Mutating a Minibinder Against Bothrojaracin Subunit Alpha

The binder covers a surface of the snake venom protein snaclec bothrojaracin subunit alpha where an exposed strand runs among aromatic and aliphatic side chains, bordered by loops and a helix that carry charged groups.

The target's sequence is: DCPSDWSSHEGHCYKFFQQKMNWADAERFCSEQAKGGHLVSFQSDGETDFVVNLVTEKIQSTDLYAWIGLRVQNKEKQCSSKWSDGSSVSYENVVGRTVKKCFALEKEQEFFVWINIYCGQQNPFVCKSPPP

The starting minibinder, 63 residues long, is: MLEITYRRFEYVARLNGKLIGRFLRVGNLYVFSVEDVIYVVAGSPKGRERMLELFERKVRELQ

Co-folded model of the target and the binder:
Amino acid sequence: DCPSDWSSHEGHCYKFFQQKMNWADAERFCSEQAKGGHLVSFQSDGETDFVVNLVTEKIQSTDLYAWIGLRVQNKEKQCSSKWSDGSSVSYENVVGRTVKKCFALEKEQEFFVWINIYCGQQNPFVCKSPPP
Amino acid sequence: MLEITYRRFEYVARLNGKLIGRFLRVGNLYVFSVEDVIYVVAGSPKGRERMLELFERKVRELQ
């Protein structure tokens, strides 16, 4: 079972944190809150819908973004992104170099779209951990 | 002049001949960029339709 005050979905545990942190601090915080914890990753539409509902229910109306565990990795001629749990997404020729290297759920699109923003921005976030 | 064309399974937007955006499928995701912003959503048919509509809107905002 998930820790108290964490939500369970398909064998993983999730929690929304209203405390605003930059991406790196939020990722470290997730690892400190639960064994194997990371900023949330998405492996299915059902997981995405669950997290969107969780964020929508809990986020304050003044917050426009919620951090997720995806970052742009700009190698010289290849642009790709990596989930903080080690899995990756590759996309060549979509965008060149960018200083906006961290992804967040965006309120304007009801949190179902992820966009890259500056990693130093302070936002609420969602942690994901495997079952205890 | 804004032109949006479909080639090699991707949409490409050009403004006065200059490439300003692309929309394509990458693995199980739909991805597009306009300027230095990247938008990503899971690759369901509903997600594709919503993303294409968003892509067209963001590109037209640059005219």
């Amino acid at each position: 079972d998930c820790p108290s005050d964490w939500s369970s979905h398909e064998g993983h545990c999730y929690k929304f944190f209203q405390q605003k942190m930059n991406w790196a601090d939020a990722e470290r915080f997730c690892s400190e809150q639960a064994k194997g914890g990371h900023l949330v990753s998405f492996q299915s539409d059902g997981e995405t819908d669950f997290v969107v509902n969780l964020v929508t229910e809990k986020i304050q109306s003044t917050d426009l973004y919620a951090w997720i565990g995806l970052r742009v990795q700009n190698k010289e001629k290849q642009c790709s992104s990596k989930w903080s749990d080690g899995s990756s997404v590759s996309y060549e020729n979509v965008v060149g170099r960018t200083v906006k290297k961290c992804f967040a759920l965006e309120k304007e699109q009801e949190f179902f779209v992820w966009i890259n923003i500056y990693c130093g921005q302070q936002n609420p976030f969602v942690c994901k951990s495997p079952p205890p | 002049m804004l032109e949006i064309t479909y080639r090699r399974f991707e949409y490409v937007a050009r403004l006065n001949g200059k490439l300003i955006g692309r929309f394509l499928r990458v693995g199980n995701l739909y991805v597009f960029s306009v300027e230095d912003v990247i938008y990503v959503v899971a690759g369901s048919p509903k997600g594709r339709e919503r993303m294409l509509e968003l892509f067209e809107r963001k590109v037209r905002e640059l005219q």

All structures and binding effects here are computed estimates that experiments would have to confirm.

At the start, the binder's fifth strand lies along that target strand, with binder I38 and V40 making backbone hydrogen bonds to target N116 and W114. The binder's helix rests against target Q109, E110 and F112. Each design mutates the running best, the best binder so far, and its mutations are carried forward only if it ranks higher.

We begin with G47V, at a glycine in the binder's helix that has no lasting contact with the target. Is this variant predicted to strengthen or weaken binding? It is predicted to strengthen it, and becomes the running best. The valine makes no lasting contact in this design either, so contacts do not explain the gain. Replacing a flexible glycine may steady the helix.

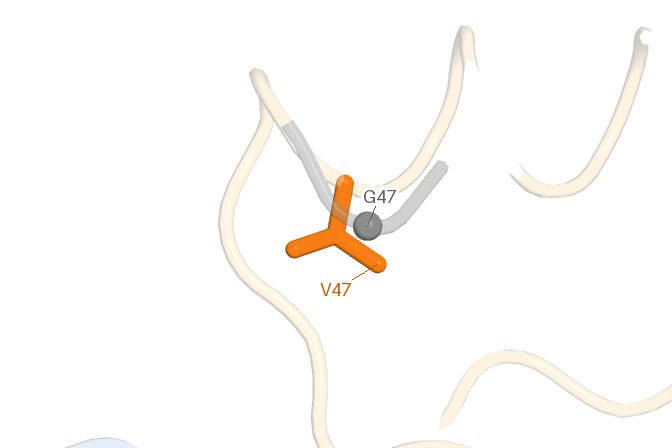
G47V, with no target residue near enough to draw; close-ups show the old side chain in gray, the new one in orange and target residues in blue. Each close-up shows one of several predicted models, with close polar atoms joined by dashes; the description keeps to bonds found in a majority of the models.

Now take L24K with V40D. Binder L24, on the third strand, has no regular partner, while V40 rests against target F103 and W114. Could the pair cost the binder some of its grip? Yes, the predicted grip loosens greatly, and both mutations are dropped. The binder can no longer be placed reliably on the target. Burying a carboxylate among aromatic rings is a likely cause, though this design cannot separate the two mutations.

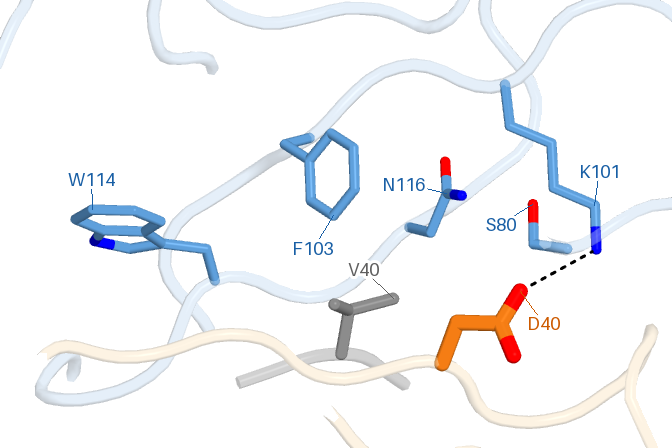
V40D, with target S80, K101, F103, W114 and N116.

I38M changes a fifth-strand residue that touches target F103 and N116. Compared with the running best, has binding improved? No, predicted binding has declined, so isoleucine stays. Methionine keeps the hydrogen bonds to target N116 and lies against Y91, V94, V95 and F103, while other binder residues add contacts with the same two valines. More contact is evidently not enough. Perhaps isoleucine, branched close to the backbone, supports the strand better than flexible methionine.

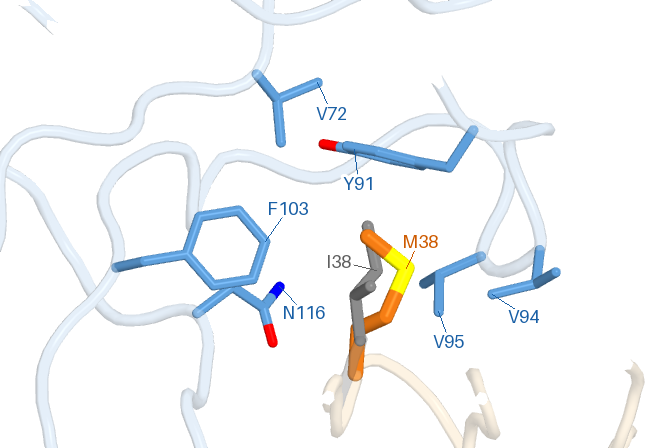
I38M, with target Y91, V94, V95, F103 and N116.

Consider V40E alone, replacing the valine that sits against target F103 and W114. Does the variant lose or gain affinity? It is predicted to lose a great deal, and is set aside. No dependable bound arrangement emerges. This time the loss belongs to one mutation, which supports the inference that an acid cannot afford to give up its surrounding water in this nonpolar patch.

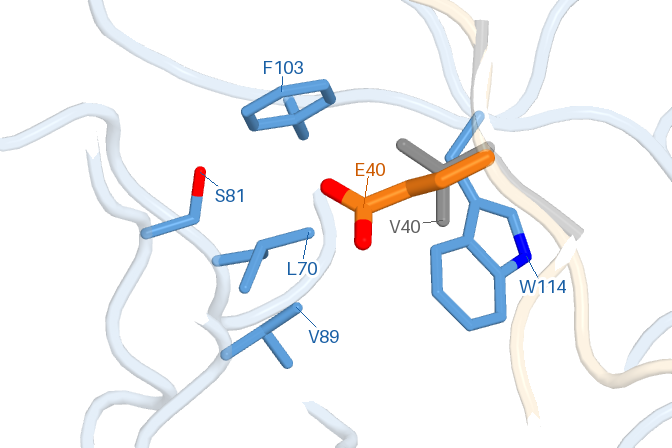
V40E laid onto the earlier design's pose, with target L70, S81, V89, F103 and W114.

V37N and V41R both change the fifth strand, where binder V37 touches target I115 and binder V41 touches target F112. Are they likely to hurt the interaction? No, they are predicted to help greatly, and this design becomes the running best. Binder N37 hydrogen bonds to target K100. Binder R41 forms salt bridges with target D45 and D49, lies along T48 and F112, and hydrogen bonds to the F112 backbone. Other binder residues pick up target N93 and V94. Arginine seems well suited, with a hydrocarbon stem for the ring and a positive tip for the acids, but the gain belongs to the pair.

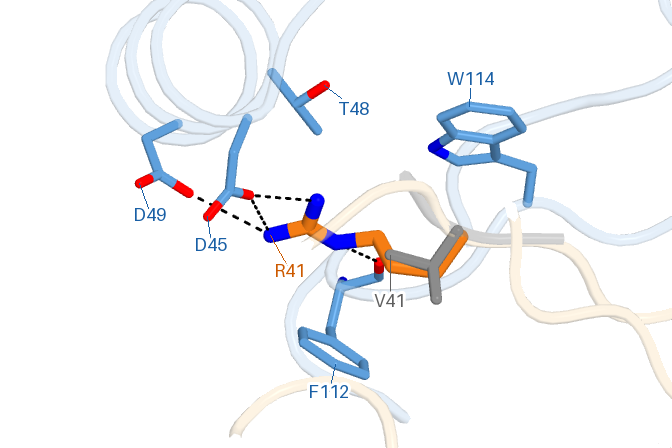
V41R, with target D45, T48, D49, F112 and W114.

Next come F32L in the fourth strand and E35I in the following loop, where the old residues only graze target V94 and V95, respectively. Do they strengthen or weaken binding? Neither; predicted binding stays about the same, and the running best stands. Neither new side chain holds a contact with the target, so these positions probably contribute little to the interface.

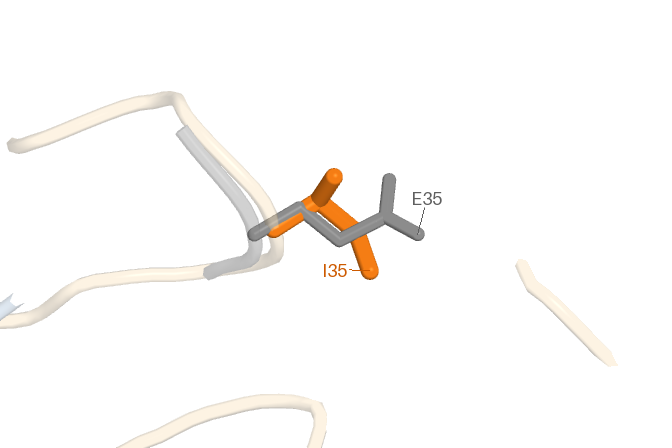
E35I, with no target residue near enough to draw.

A42V and G43A sit where the fifth strand turns into a loop. Binder A42 touches target W114, and G43 brushes target D45. Could larger residues here cost some grip? No, the modelled grip tightens, and both are carried forward. Binder V42 reaches target F42, S44 and D45 as well as W114, while binder A43 has no steady partner. Binder N28 gains a hydrogen bond to the backbone of target Q43, and binder S44 and K46 engage target D45. Valine plausibly fills space that alanine leaves open, though a stiffer loop could also contribute.

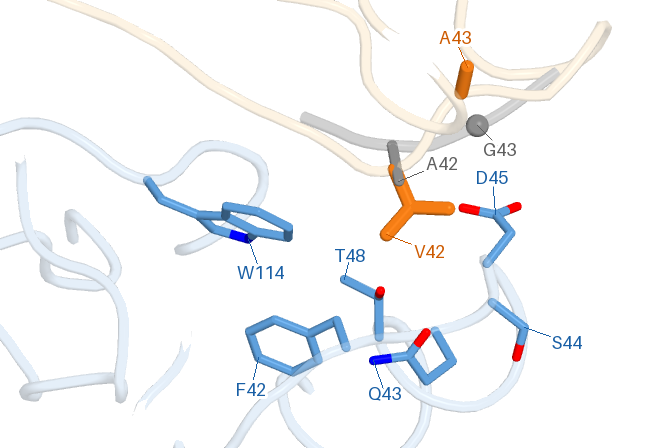
A42V and G43A, with target F42, Q43, S44, D45, T48 and W114.

On the binder's helix, L54T replaces a leucine lying against target Q109 and V113. Does this version improve on the running best? No, computed binding declines, and leucine is kept. Threonine only skims target Q109 and no longer reaches V113, and contacts with target Q43 and V94 are lost elsewhere. It is probably too short for this spot, and it is also less favorable in a helix.

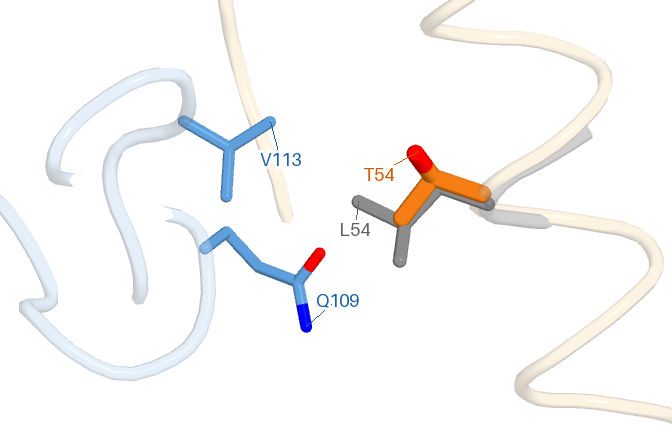
L54T, with target Q109 and V113.

V40A trims the binder valine that meets target F103 and W114. Is affinity lost or gained? The prediction shows neither gain nor loss, so valine remains. Alanine keeps both the packing and the backbone hydrogen bond with target W114, although it loses F103, and contacts with target Q43 and V94 lapse elsewhere. Set beside the acidic variants, this suggests that avoiding negative charge matters more here than filling the space.

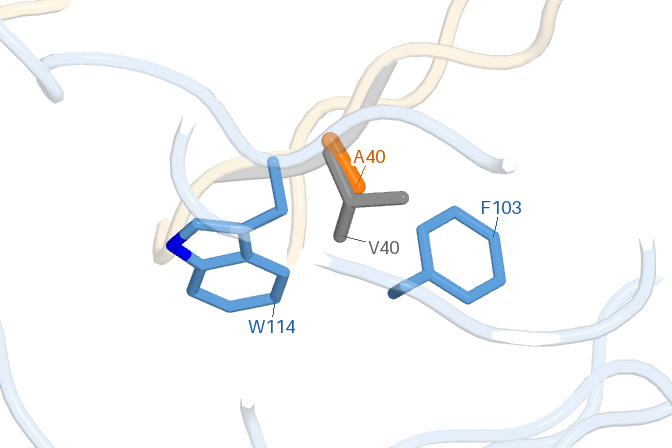
V40A, with target F103 and W114.

Now pair N37M with K58D. Binder N37 hydrogen bonds to target K100 and touches I115, while K58, on the binder's helix, forms a salt bridge with target E108. Is this likely to hurt the interaction? Yes, it is predicted to, and neither mutation is kept. Methionine lies against target K100 and I115 without the hydrogen bond, and the aspartate finds no partner. The salt bridge from binder D36 to target K100 also disappears. Lost polar pairings are a reasonable explanation, but we cannot divide the cost between the mutations.

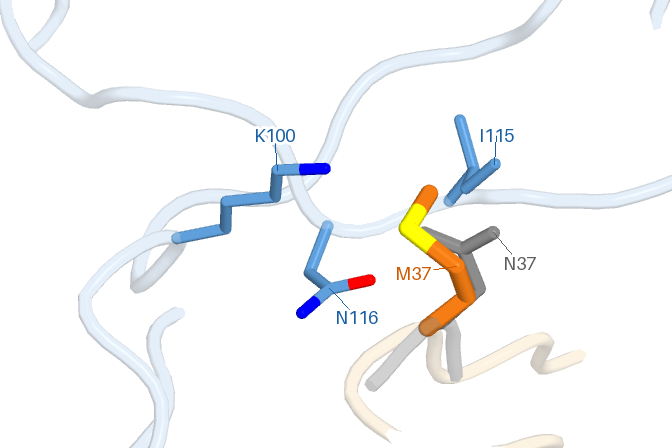
N37M, with target K100, I115 and N116.

E49K reverses a charge on the binder's helix, at a residue with no settled target contact. Should we expect stronger or weaker binding? Neither; predicted binding is about level, and the running best is unchanged. Lysine makes no contact either. An added positive charge seems to offer little unless it reaches one of the target's acids.

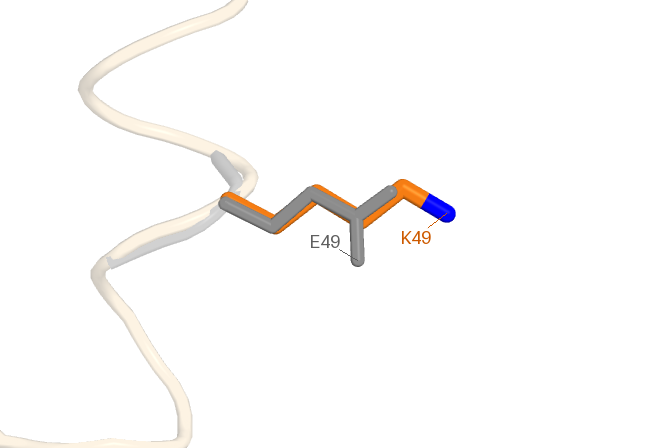
E49K, with no target residue close enough to show.

With E35W and V42L, we enlarge a loop residue that grazes target V95 and a strand residue that touches target F42, S44, D45 and W114. Could the added bulk cost some grip? No, the predicted grip stays much as before, and the design is not adopted. Tryptophan finds no lasting partner, while leucine meets target Q43, S44 and W114. Hydrogen bonds to target Q43 and V94 are lost, as is the salt bridge from binder R41 to target D49. The site appears to accommodate leucine, though the contacts do not explain why those losses cost so little.

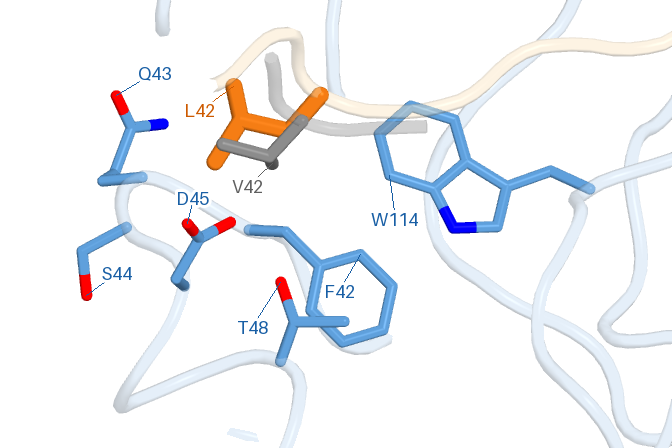
V42L, with target F42, Q43, S44, D45, T48 and W114.

R57E replaces a helix arginine that hydrogen bonds to target Q109. Is binding better than in the running best? No, computed binding is on a par, and arginine stays. Glutamate has no steady contact with the target, which suggests that this hydrogen bond is dispensable, perhaps because water readily takes its place.

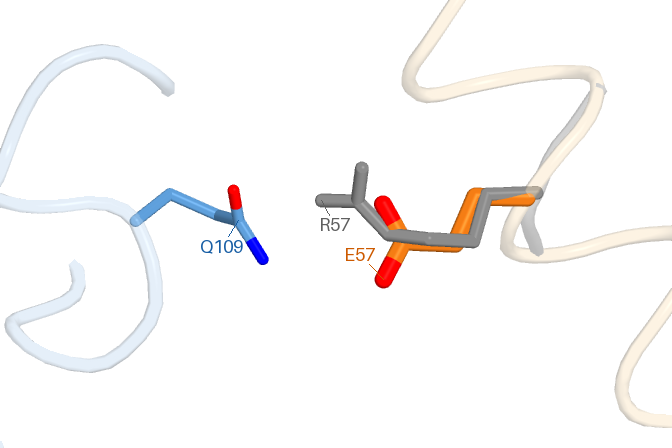
R57E, with target Q109.

Suppose N28Q accompanies L54T. Binder N28, in a loop, hydrogen bonds to the backbone of target Q43, and binder L54 rests on target Q109 and V113. Does this variant lose or gain affinity? It loses predicted affinity and is set aside. Glutamine only brushes target Q43, threonine touches Q109 but misses V113, and binder E61 comes near the like charge of target E108. Since L54T ranks lower on its own, it may account for the decline, leaving the effect of N28Q uncertain.

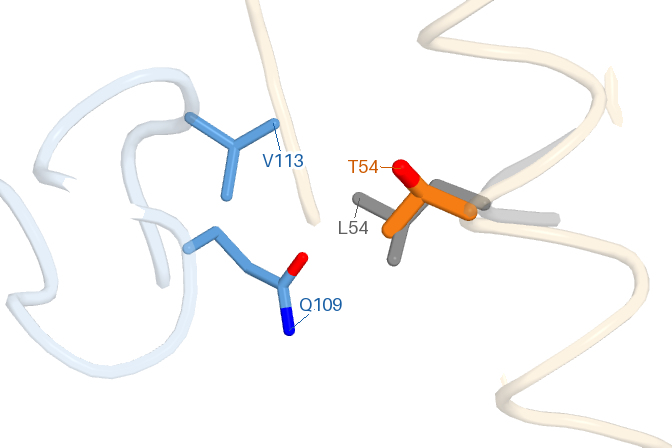
L54T in the design that also carries N28Q, with target Q109 and V113.

S33R changes a fourth-strand serine that hydrogen bonds to the backbone of target V94 and touches V94 and V95. Is it likely to hurt the interaction? No, the interaction is expected to stay about the same, and serine is retained. Arginine bonds instead to the backbones of target V95 and R97, still touching V95. Binder D36 trades its salt bridge with target K100 for other contacts with K100 and T98. One set of interactions seems to replace another of similar worth.

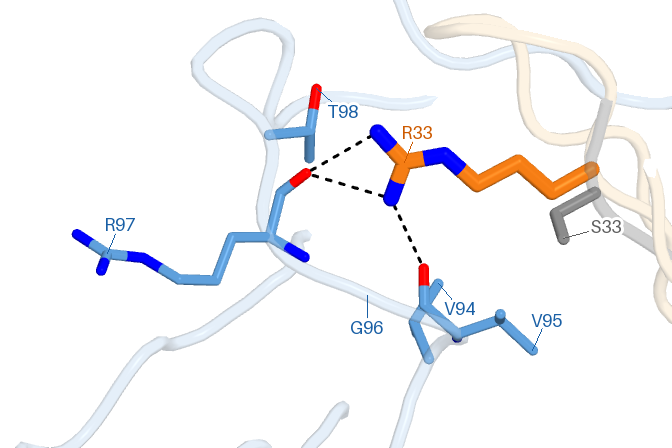
S33R, with target V94, V95, G96, R97 and T98.

V40S and R41M alter neighbors on the fifth strand. Binder V40 touches target F103 and W114, while binder R41 pairs with target D45 and D49 and lies along T48 and F112. Is binding predicted to strengthen or weaken? It is predicted to weaken sharply, and the running best holds. Serine keeps the contacts with target W114 and hydrogen bonds to Y91, but loses F103. Methionine retains only the packing against target F112. Losing the salt bridges and placing a hydroxyl in a nonpolar patch may both matter, as neither mutation is tested alone.

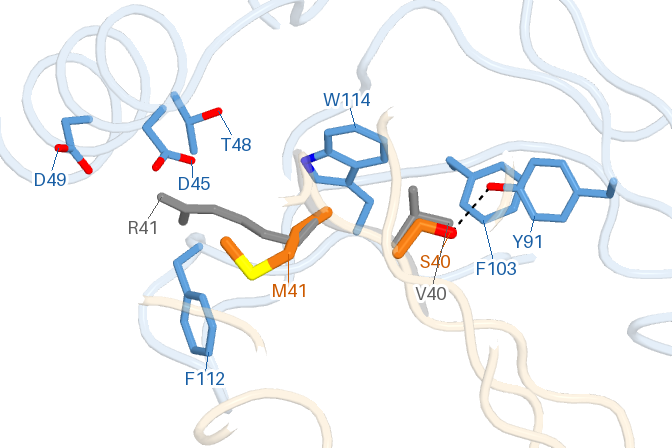
R41M and V40S, with target D45, T48, D49, Y91, F103, F112 and W114.

The best design overall carries V37N, V41R, A42V, G43A and G47V. It ranks far above the start in predicted binding, and its interface is modelled with confidence. In this complex, binder V47 does rest against target F112.

Its sequence is: MLEITYRRFEYVARLNGKLIGRFLRVGNLYVFSVEDNIYVRVASPKVRERMLELFERKVRELQ

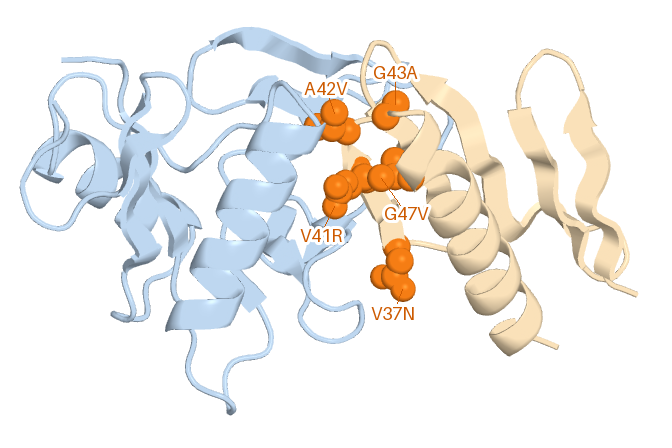
The whole final complex, with the target in pale blue, the binder in pale orange and the side chains that differ from the start as orange spheres.

What, then, does this target want from a binder? The predictions favor a strand whose backbone pairs with target W114 and N116. Along that binder strand, they prefer isoleucine to methionine at 38 and a small nonpolar residue, valine or alanine, at 40. They favor asparagine at 37 together with arginine at 41, serving target K100 on one side and D45 and D49 on the other. At 42 they favor an aliphatic side chain against target W114, valine or apparently leucine, tested with alanine at 43.

On the binder's helix, the predictions favor valine over glycine at 47 and a leucine at 54 that reaches target V113, with lysine at 58 facing target E108 as a plausible support. Binder positions 32, 33, 35, 49 and 57 tolerate the substitutions tried. The predictions argue against threonine at 54, against removing the polar pairings at 37 and 58 together, and most strongly against an acid at 40 or the combination of serine at 40 with methionine at 41.